# Side-chain swaps in a minibinder for a carboxymuconolactone decarboxylase-like protein

The target is a carboxymuconolactone decarboxylase-like domain-containing protein from Lactobacillales.

Target sequence: MDKYEHGLKIREAVIGKEASQLVSDSLSDIAPILNQKTLLAFDEAESRSILTMQQREMITITTLLTQGDTTGQLRIHIQGALNVGLKRDEIVETFIHCLPYVGFPRVLNAISVAKEIFSKK

Starting binder sequence: GVRRYMAIQERAIATIDRLLKEVKDEEDRIRLRDSRVRAKSILSMFEDIPAEGEESEEGQAKHRRVLKFYRKFQRDFGKLLRRIAAKQ

The predicted pose of the binder on its target:
């Protein structure tokens, strides 16, 4: 299996096939190389096997929270955290843990996004 | 139905593989590889729709969503093929 196909399967396992296709579609006209680099990143992370998918997704939502202005990506990856088996309480606690390092506005925003994702049927 | 769309996607993948053996332009090669990834993903999404699931409301909704991805891909791929042909 080539690296792009493997990376695609990993991205689909984390964020879901439809969300993964939306990412591809959003980049295909303007920056197809960026989509390819993203897939290679997923392939490399899984091939290293040092961190689990849950650990990787926890790190991802933490870095997105910390950057700010990442609501769209945060929606995708909070759902990804659920998909790879993180519990709702674990996701919330991850954000609460960040409070002394990133401050209330970023944490409150992340909690608001989590509530939105948790309320979907 | 779904089998027809899957067959069309399989032919698109085969066309891409043939073109990747011949096309030298790096930008075109990047777009062909991107097209291949998109086509395989759509094929996989069609494969996830079981025959019984096509009759349920949820199965029909999923079919409609996958068709939107399919139509966008076919339009984009058609443009790419025309661009490659115009360089000959």
């Amino acid at each position: 299996m080539d690296k792009y196909e493997h990376g695609l399967k990993i991205r689909e396992a984390v964020i879901g096939k439809e969300a993964s296709q939306l990412v591809s579609d959003s980049l295909s006209d303007i920056a197809p190389i960026l989509n390819q680099k993203t897939l290679l990143a997923f392939d490399e992370a899984e091939s290293r096997s040092i961190l689990t998918m849950q650990q990787r997704e926890m790190i991802t939502i933490t870095t997105l929270l910390t950057q700010g202005d990442t609501t769209g990506q945060l929606r995708i990856h909070i759902q990804g955290a659920l998909n790879v088996g993180l519990k709702r309480d674990e996701i919330v606690e991850t954000f609460i843990h960040c409070l002394p390092y990133v401050g209330f506005p970023r944490v409150l925003n992340a909690i608001s996004v989590a509530k939105e994702i948790f309320s979907k049927k | 139905g779904v089998r027809r769309y899957m067959a069309i996607q399989e032919r698109a993948i085969a066309t891409i593989d043939r073109l990747l053996k011949e096309v030298k332009d790096e930008e075109d090669r990047i777009r062909l590889r991107d097209s291949r990834v998109r086509a395989k993903s759509i094929l996989s999404m069609f494969e996830d729709i079981p025959a019984e699931g096509e009759e349920s409301e949820e199965g029909q909704a999923k079919h409609r969503r996958v068709l939107k991805f399919y139509r966008k891909f076919q339009r984009d791929f058609g443009k790419l093929l025309r661009r490659i042909a115009a360089k000959q």

Every structure and every effect on binding described here is a computed prediction, and none has been measured.

## F69L

F69, on the binder's third helix, rests against the target's E18, Q21 and L22. Can a smaller nonpolar residue, leucine, do the same job?

The swap is predicted to weaken binding. L69 reaches only Q21, and the binder's D34 stops leaning on the target's S28. The broad ring probably covers a patch that leucine cannot span. The starting sequence remains the working design.

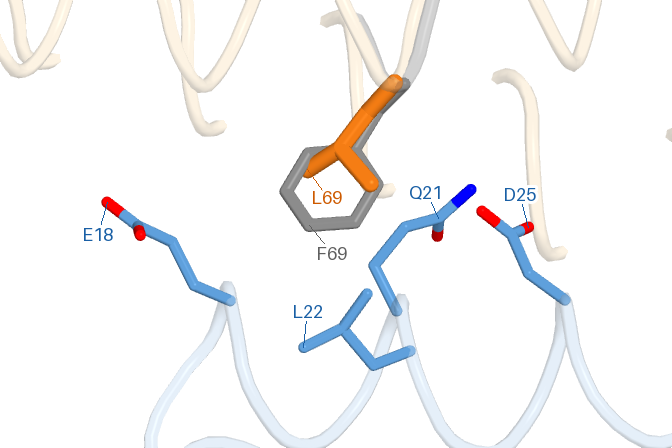
F69L beside the target's E18, Q21, L22 and D25, with the old side chain gray, the new one orange and target residues blue. Throughout, dashed lines are the polar contacts of just the one model drawn; the discussion ignores those that don't recur across predictions.

## R65Y

One turn earlier on that helix, R65 lies along the target's E18 and forms a salt bridge with it. What happens with tyrosine here?

The predicted effect is strongly negative. The design has no reliable placement on the target, so its new contacts cannot be read. Tyrosine lacks arginine's charge and flexibility, and either loss could matter. R65 stays.

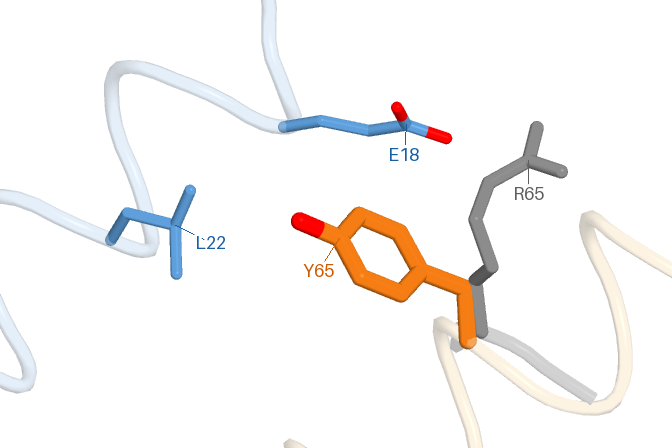
R65Y with the target's E18 and L22.

## M45D

M45, on the binder's second helix, nestles among the target's K17, E18 and Q21. How does a short, acidic aspartate fare among these polar neighbors?

Predicted binding weakens sharply, and methionine is kept. D45 hydrogen-bonds to Q21 but gives up methionine's close packing. The binder's F69 picks up the target's D25, while its R38 loses a hydrogen bond to S28 and its I42 loses touch with Q21. Long polar side chains have nonpolar stems, which methionine probably covers well. Aspartate also brings negative charge toward E18.

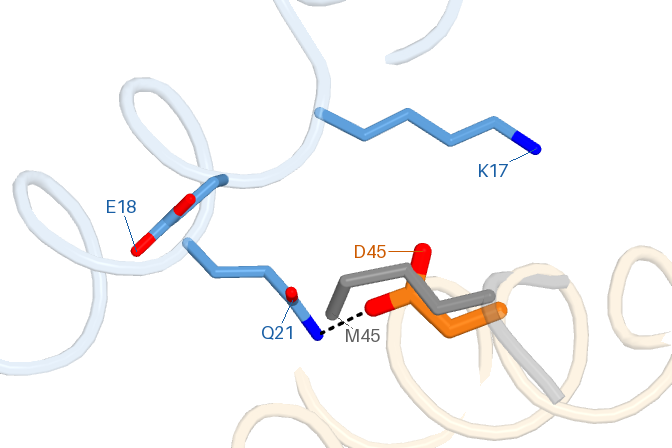
M45D with the target's K17, E18 and Q21.

## R33M

The binder's R33, on the second helix, leans against the target's Y4 and Q36. What does methionine, long but uncharged, do in its place?

Predicted binding is about the same, and the working design is unchanged. M33 keeps the Y4 contact without Q36, and farther along the helix D48 settles against the target's K17. Arginine had no salt bridge here, which may be why its charge is dispensable.

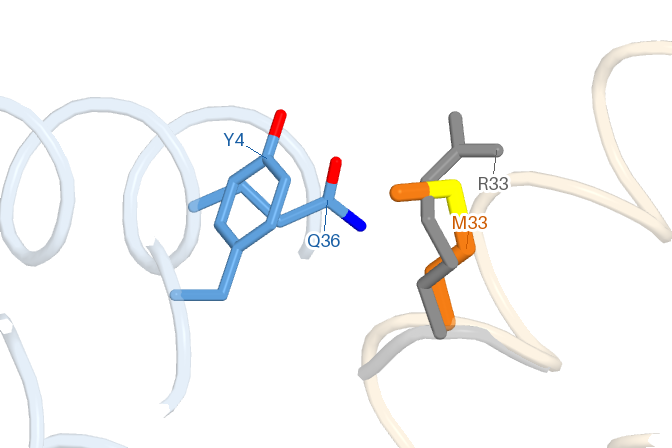
R33M with the target's Y4 and Q36.

## R33F

Phenylalanine is next to replace the binder's R33 beside the target's Y4 and Q36. Does an aromatic ring make a difference?

The predicted effect is neutral, so the swap is not kept. F33 touches both target residues, while the binder's D34 loses its hydrogen bond to the target's N35. The ring seems to substitute for arginine without adding anything.

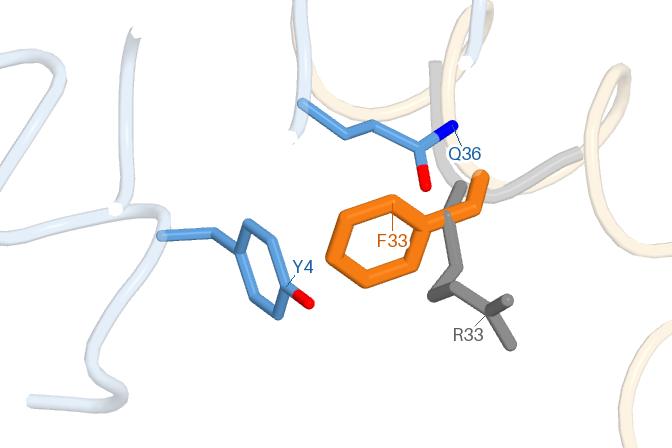
R33F with the target's Y4 and Q36.

## S44Y

S44, on the binder's second helix, hydrogen-bonds to the target's K17. Tyrosine also carries a hydroxyl, at the end of a large ring. How does the exchange go?

It is predicted to weaken binding severely, and no dependable bound arrangement emerges. With no contacts to inspect, one can only infer that the ring crowds a spot suited to serine or holds its hydroxyl too far out. S44 stays.

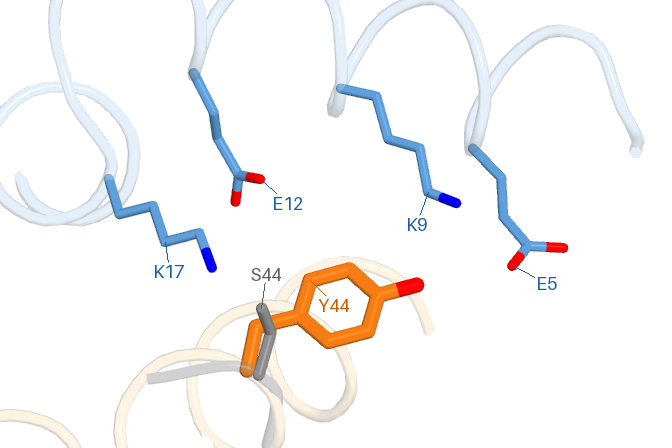
S44Y, laid onto the earlier design's pose, with the target's E5, K9, E12 and K17.

## I30L

I30, early in the binder's second helix, sits against the target's P32 and I33, and a backbone hydrogen bond links it to Q36. Does leucine's different branching matter?

There is little change in predicted binding, and isoleucine is retained. L30 reproduces these contacts. Elsewhere, the binder's D48 moves against the target's K17, and R38 drops its hydrogen bond to the target's S28. This nonpolar patch appears to accept either shape.

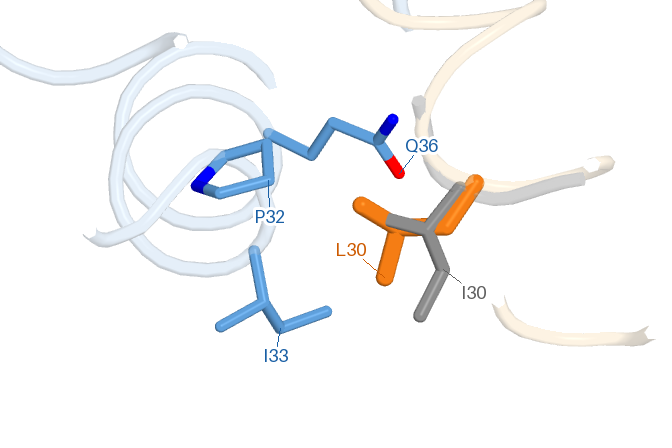
I30L with the target's P32, I33 and Q36.

## D48Y

D48, toward the far end of the binder's second helix, makes a salt bridge with the target's K17. What if tyrosine faces that lysine?

The predicted effect is negative, so aspartate stays. Y48 does lie against K17, but the salt bridge is gone. Contact with a ring apparently does not repay the lost charge attraction.

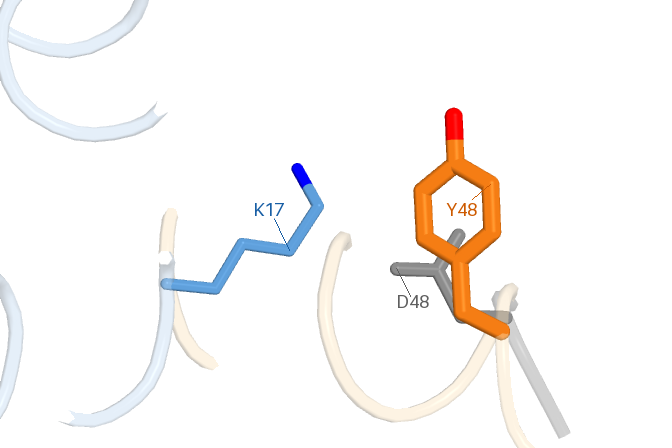
D48Y with the target's K17.

## R38E

Midway along the binder's second helix, R38 forms a salt bridge with the target's D25 and both touches and hydrogen-bonds to S28. What follows from reversing its charge?

Glutamate is predicted to weaken binding and is not carried forward. E38 finds a hydrogen bond to the target's Q21 and a contact with S24, but it sits close to the like-charged D25. The binder's D34 and I42 also lose packing against S28 and Q21, respectively. Turning an attraction into a repulsion is the likeliest cost.

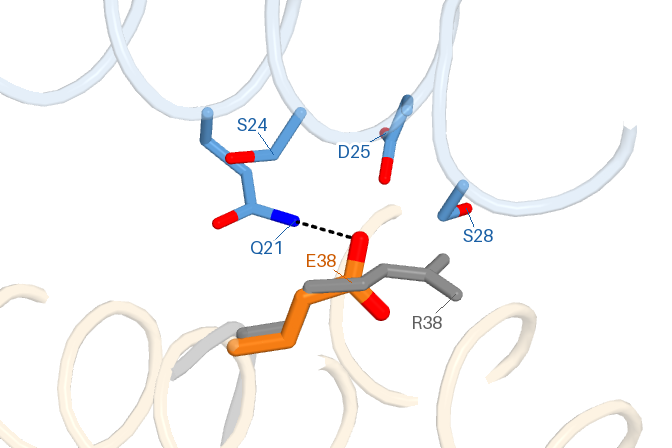
R38E with the target's Q21, S24, D25 and S28.

## R33K

This design replaces the binder's R33, neighbor to the target's Y4 and Q36, with lysine. What comes of keeping the charge while changing the group that carries it?

Predicted binding holds about level, and the working design stands. K33 only grazes Q36 and no longer rests on Y4, which suggests that arginine's contacts here contribute little.

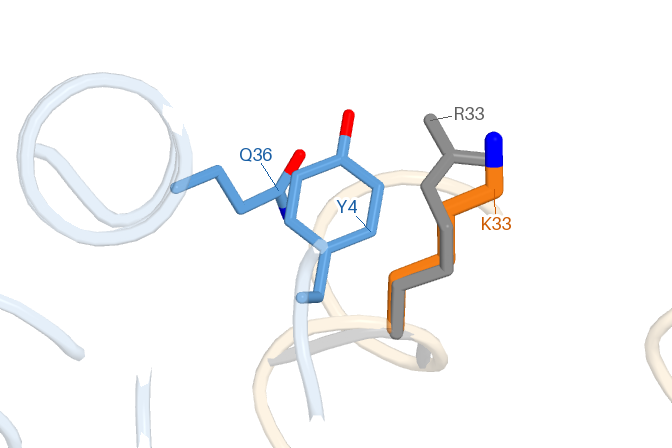
R33K with the target's Y4 and Q36.

## R33H

Histidine offers a compact, polar ring where the binder's R33 meets the target's Y4 and Q36. How does it compare?

Its predicted effect is negligible, and it is not adopted. Like lysine, H33 just brushes Q36. Neither length nor a firm positive charge seems necessary at this position.

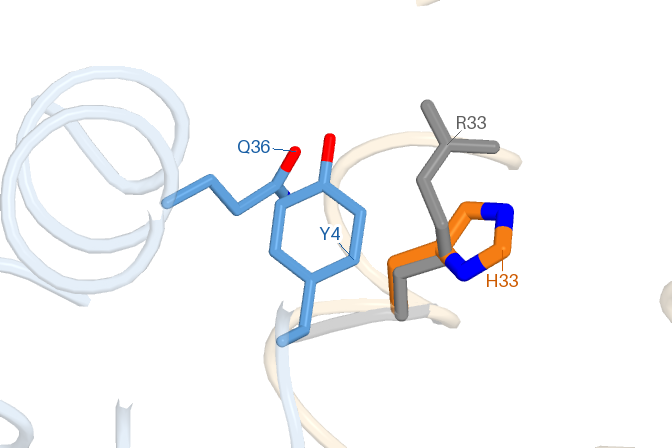
R33H with the target's Y4 and Q36.

## R33L

Leucine puts a branched, nonpolar group in place of the binder's R33, by the target's Y4 and Q36. Does that shift the balance?

Binding is predicted to stay much as it was, so R33 remains. L33 makes only faint contact with Q36. Charged, aromatic and aliphatic residues all fare alike here, so this position probably carries little of the interface.

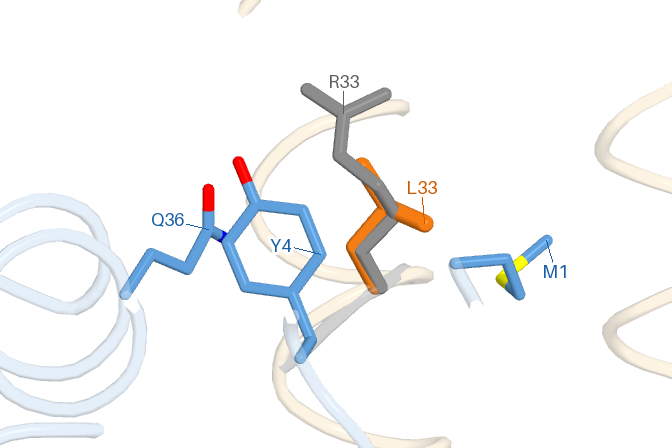
R33L with the target's M1, Y4 and Q36.

## V37W

V37, on the binder's second helix, points at the target's nonpolar L8 and L39. What does the much larger tryptophan do here?

The predicted effect is neutral, and valine stays in the working design. W37 touches the target's Y4, Q36 and L39 but leaves L8. The binder's D34 and K40 also lose packing against S28 and E5, respectively. The new contacts may simply offset the lost ones.

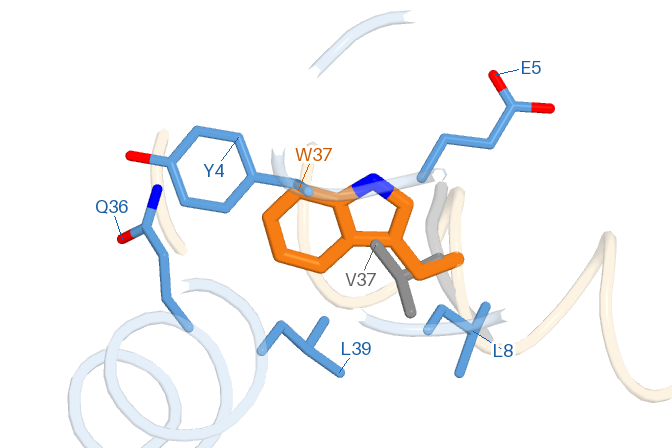
V37W with the target's Y4, E5, L8, Q36 and L39.

## D48N

Asparagine has nearly the shape of the binder's D48, which pairs with the target's K17, but carries no charge. Is shape enough?

This swap is predicted to weaken binding, and D48 is retained. N48 hardly reaches K17. The binder's R38 loses its hydrogen bond to the target's S28, and I42 slips away from Q21. Both neutral replacements at position 48 fall short, which points to the negative charge as the useful feature.

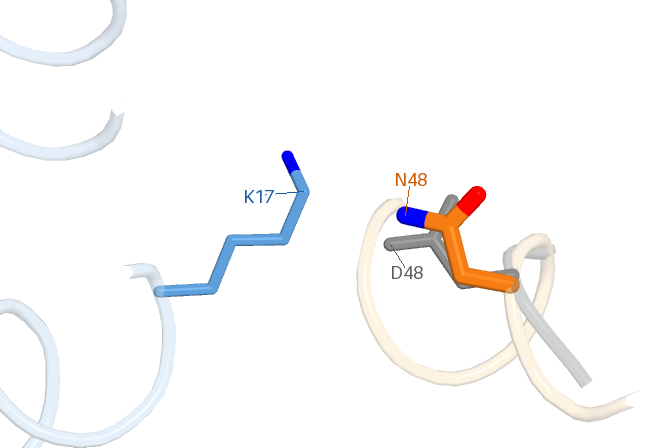
D48N with the target's K17.

## V37I

Isoleucine adds a single carbon to the binder's V37, which contacts the target's L8 and L39. Does so small a change register?

It is predicted to strengthen binding, and this becomes the working design. I37 keeps L8 and L39 and also reaches the target's Y4. The binder's D48 draws against K17, while D34 loses its hydrogen bond to N35. Tryptophan reached Y4 with no benefit, so the likely advantage is filling a little more space while preserving valine's fit.

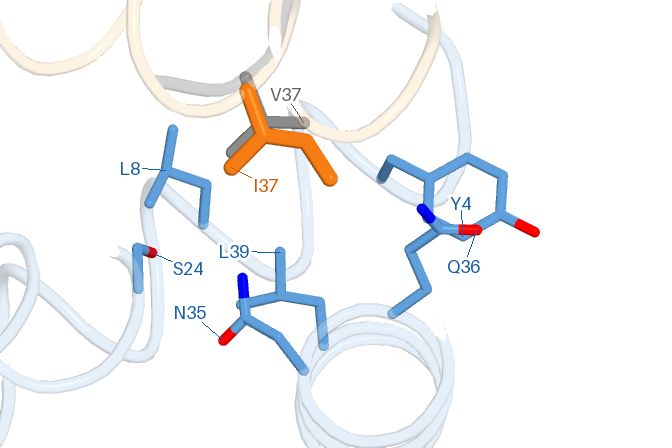
V37I with the target's Y4, L8, S24, N35, Q36 and L39.

## R4P

The binder's R4, near the start of its first helix, has no lasting contact with the target. What does proline do there in the working design, which now carries I37?

Predicted binding is essentially unchanged, and the swap is left out. P4 makes no consistent target contact either. Proline can break helices, but it is often tolerated in their first turn, which may apply here.

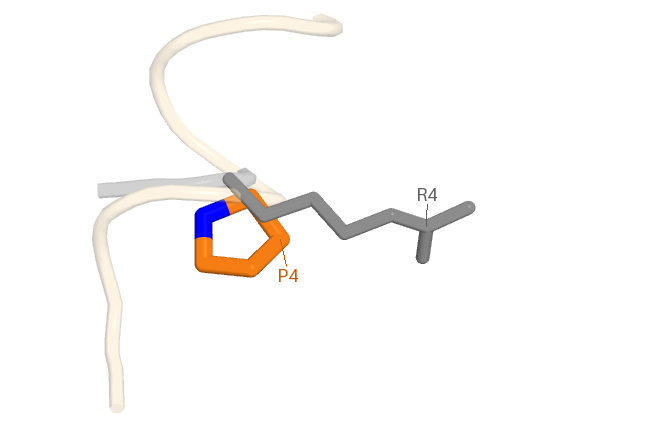
R4P, with no target residue close enough to be drawn.

## R65Y with I37 in place

The binder's R65 lies against the target's E18 and forms a salt bridge with it. How does tyrosine fare on the current working design?

The predicted effect is strongly negative, and once more the binder cannot be placed with confidence. I37 does not rescue the swap, supporting the inference that arginine's pairing with E18 helps anchor the third helix. R65 is kept.

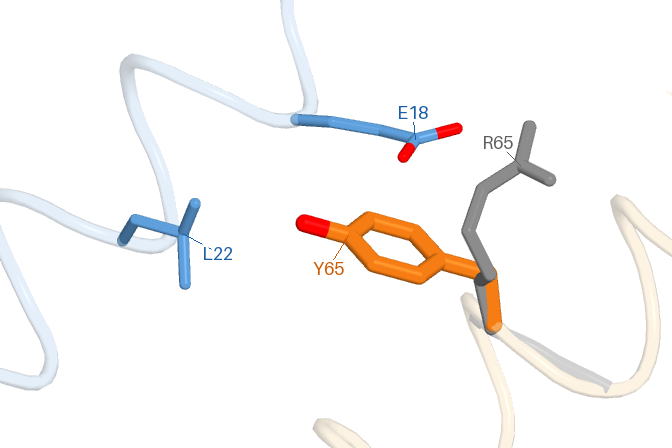
R65Y, laid onto the earlier design's pose, with the target's E18 and L22.

## S41G

S41, in the binder's second helix, hydrogen-bonds to the target's E12 and Q21. What happens when glycine removes the side chain?

The predicted effect is positive, and the swap joins I37 in the working design. G41 only skims the target's L8, E12 and Q21, but its neighbors gain contacts. The binder's R38 makes a backbone hydrogen bond with Q21, and S44 hydrogen-bonds to E12 and rests against K17. In exchange, I37 loses the target's L8 and K72 loses D25. Removing the side chain may let the helix settle closer, with neighbors taking over serine's partners.

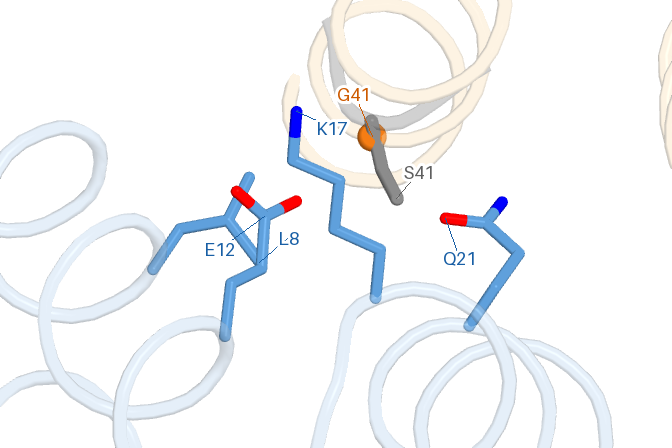
S41G with the target's L8, E12, K17 and Q21.

## What this target wants from a binder

The best design overall carries V37I/S41G. It is predicted to bind far more strongly than the starting design, with a confidently modelled interface.

Final binder sequence: GVRRYMAIQERAIATIDRLLKEVKDEEDRIRLRDSRIRAKGILSMFEDIPAEGEESEEGQAKHRRVLKFYRKFQRDFGKLLRRIAAKQ

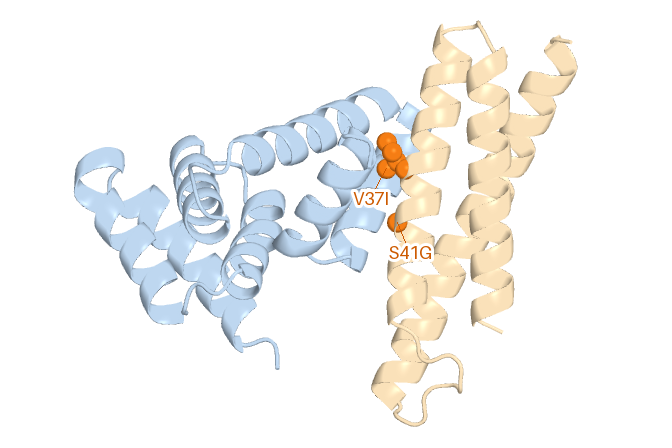
The final complex, with the target pale blue, the binder pale orange and the side chains that differ from the start as orange spheres.

The predictions favor a binder whose second helix carries most of the interface, supported by the third. Charges should complement the target: R38 opposite its D25, D48 opposite its K17 and R65 opposite its E18. The binder's R36 and K40 also pair with the target's E5, and its R31 and D34 hydrogen-bond around the target's S28, though none of these was varied.

Between the charges, the predictions favor nonpolar side chains of the right size. These are isoleucine at 37 against the target's Y4 and L39, methionine at 45 against K17 and Q21, and phenylalanine at 69 across E18, Q21, L22 and D25. Near the target's E12 and K17, they favor small residues, with glycine at 41 and serine at 44. Position 30 accepts isoleucine or leucine, position 33 tolerates every replacement tried, and position 4 tolerates proline.

The changes predicted to cost the most are tyrosine at 44 or 65 and aspartate at 45. The predictions also argue against reversing the charge at 38, neutralizing it at 48 or shrinking the ring at 69 to leucine.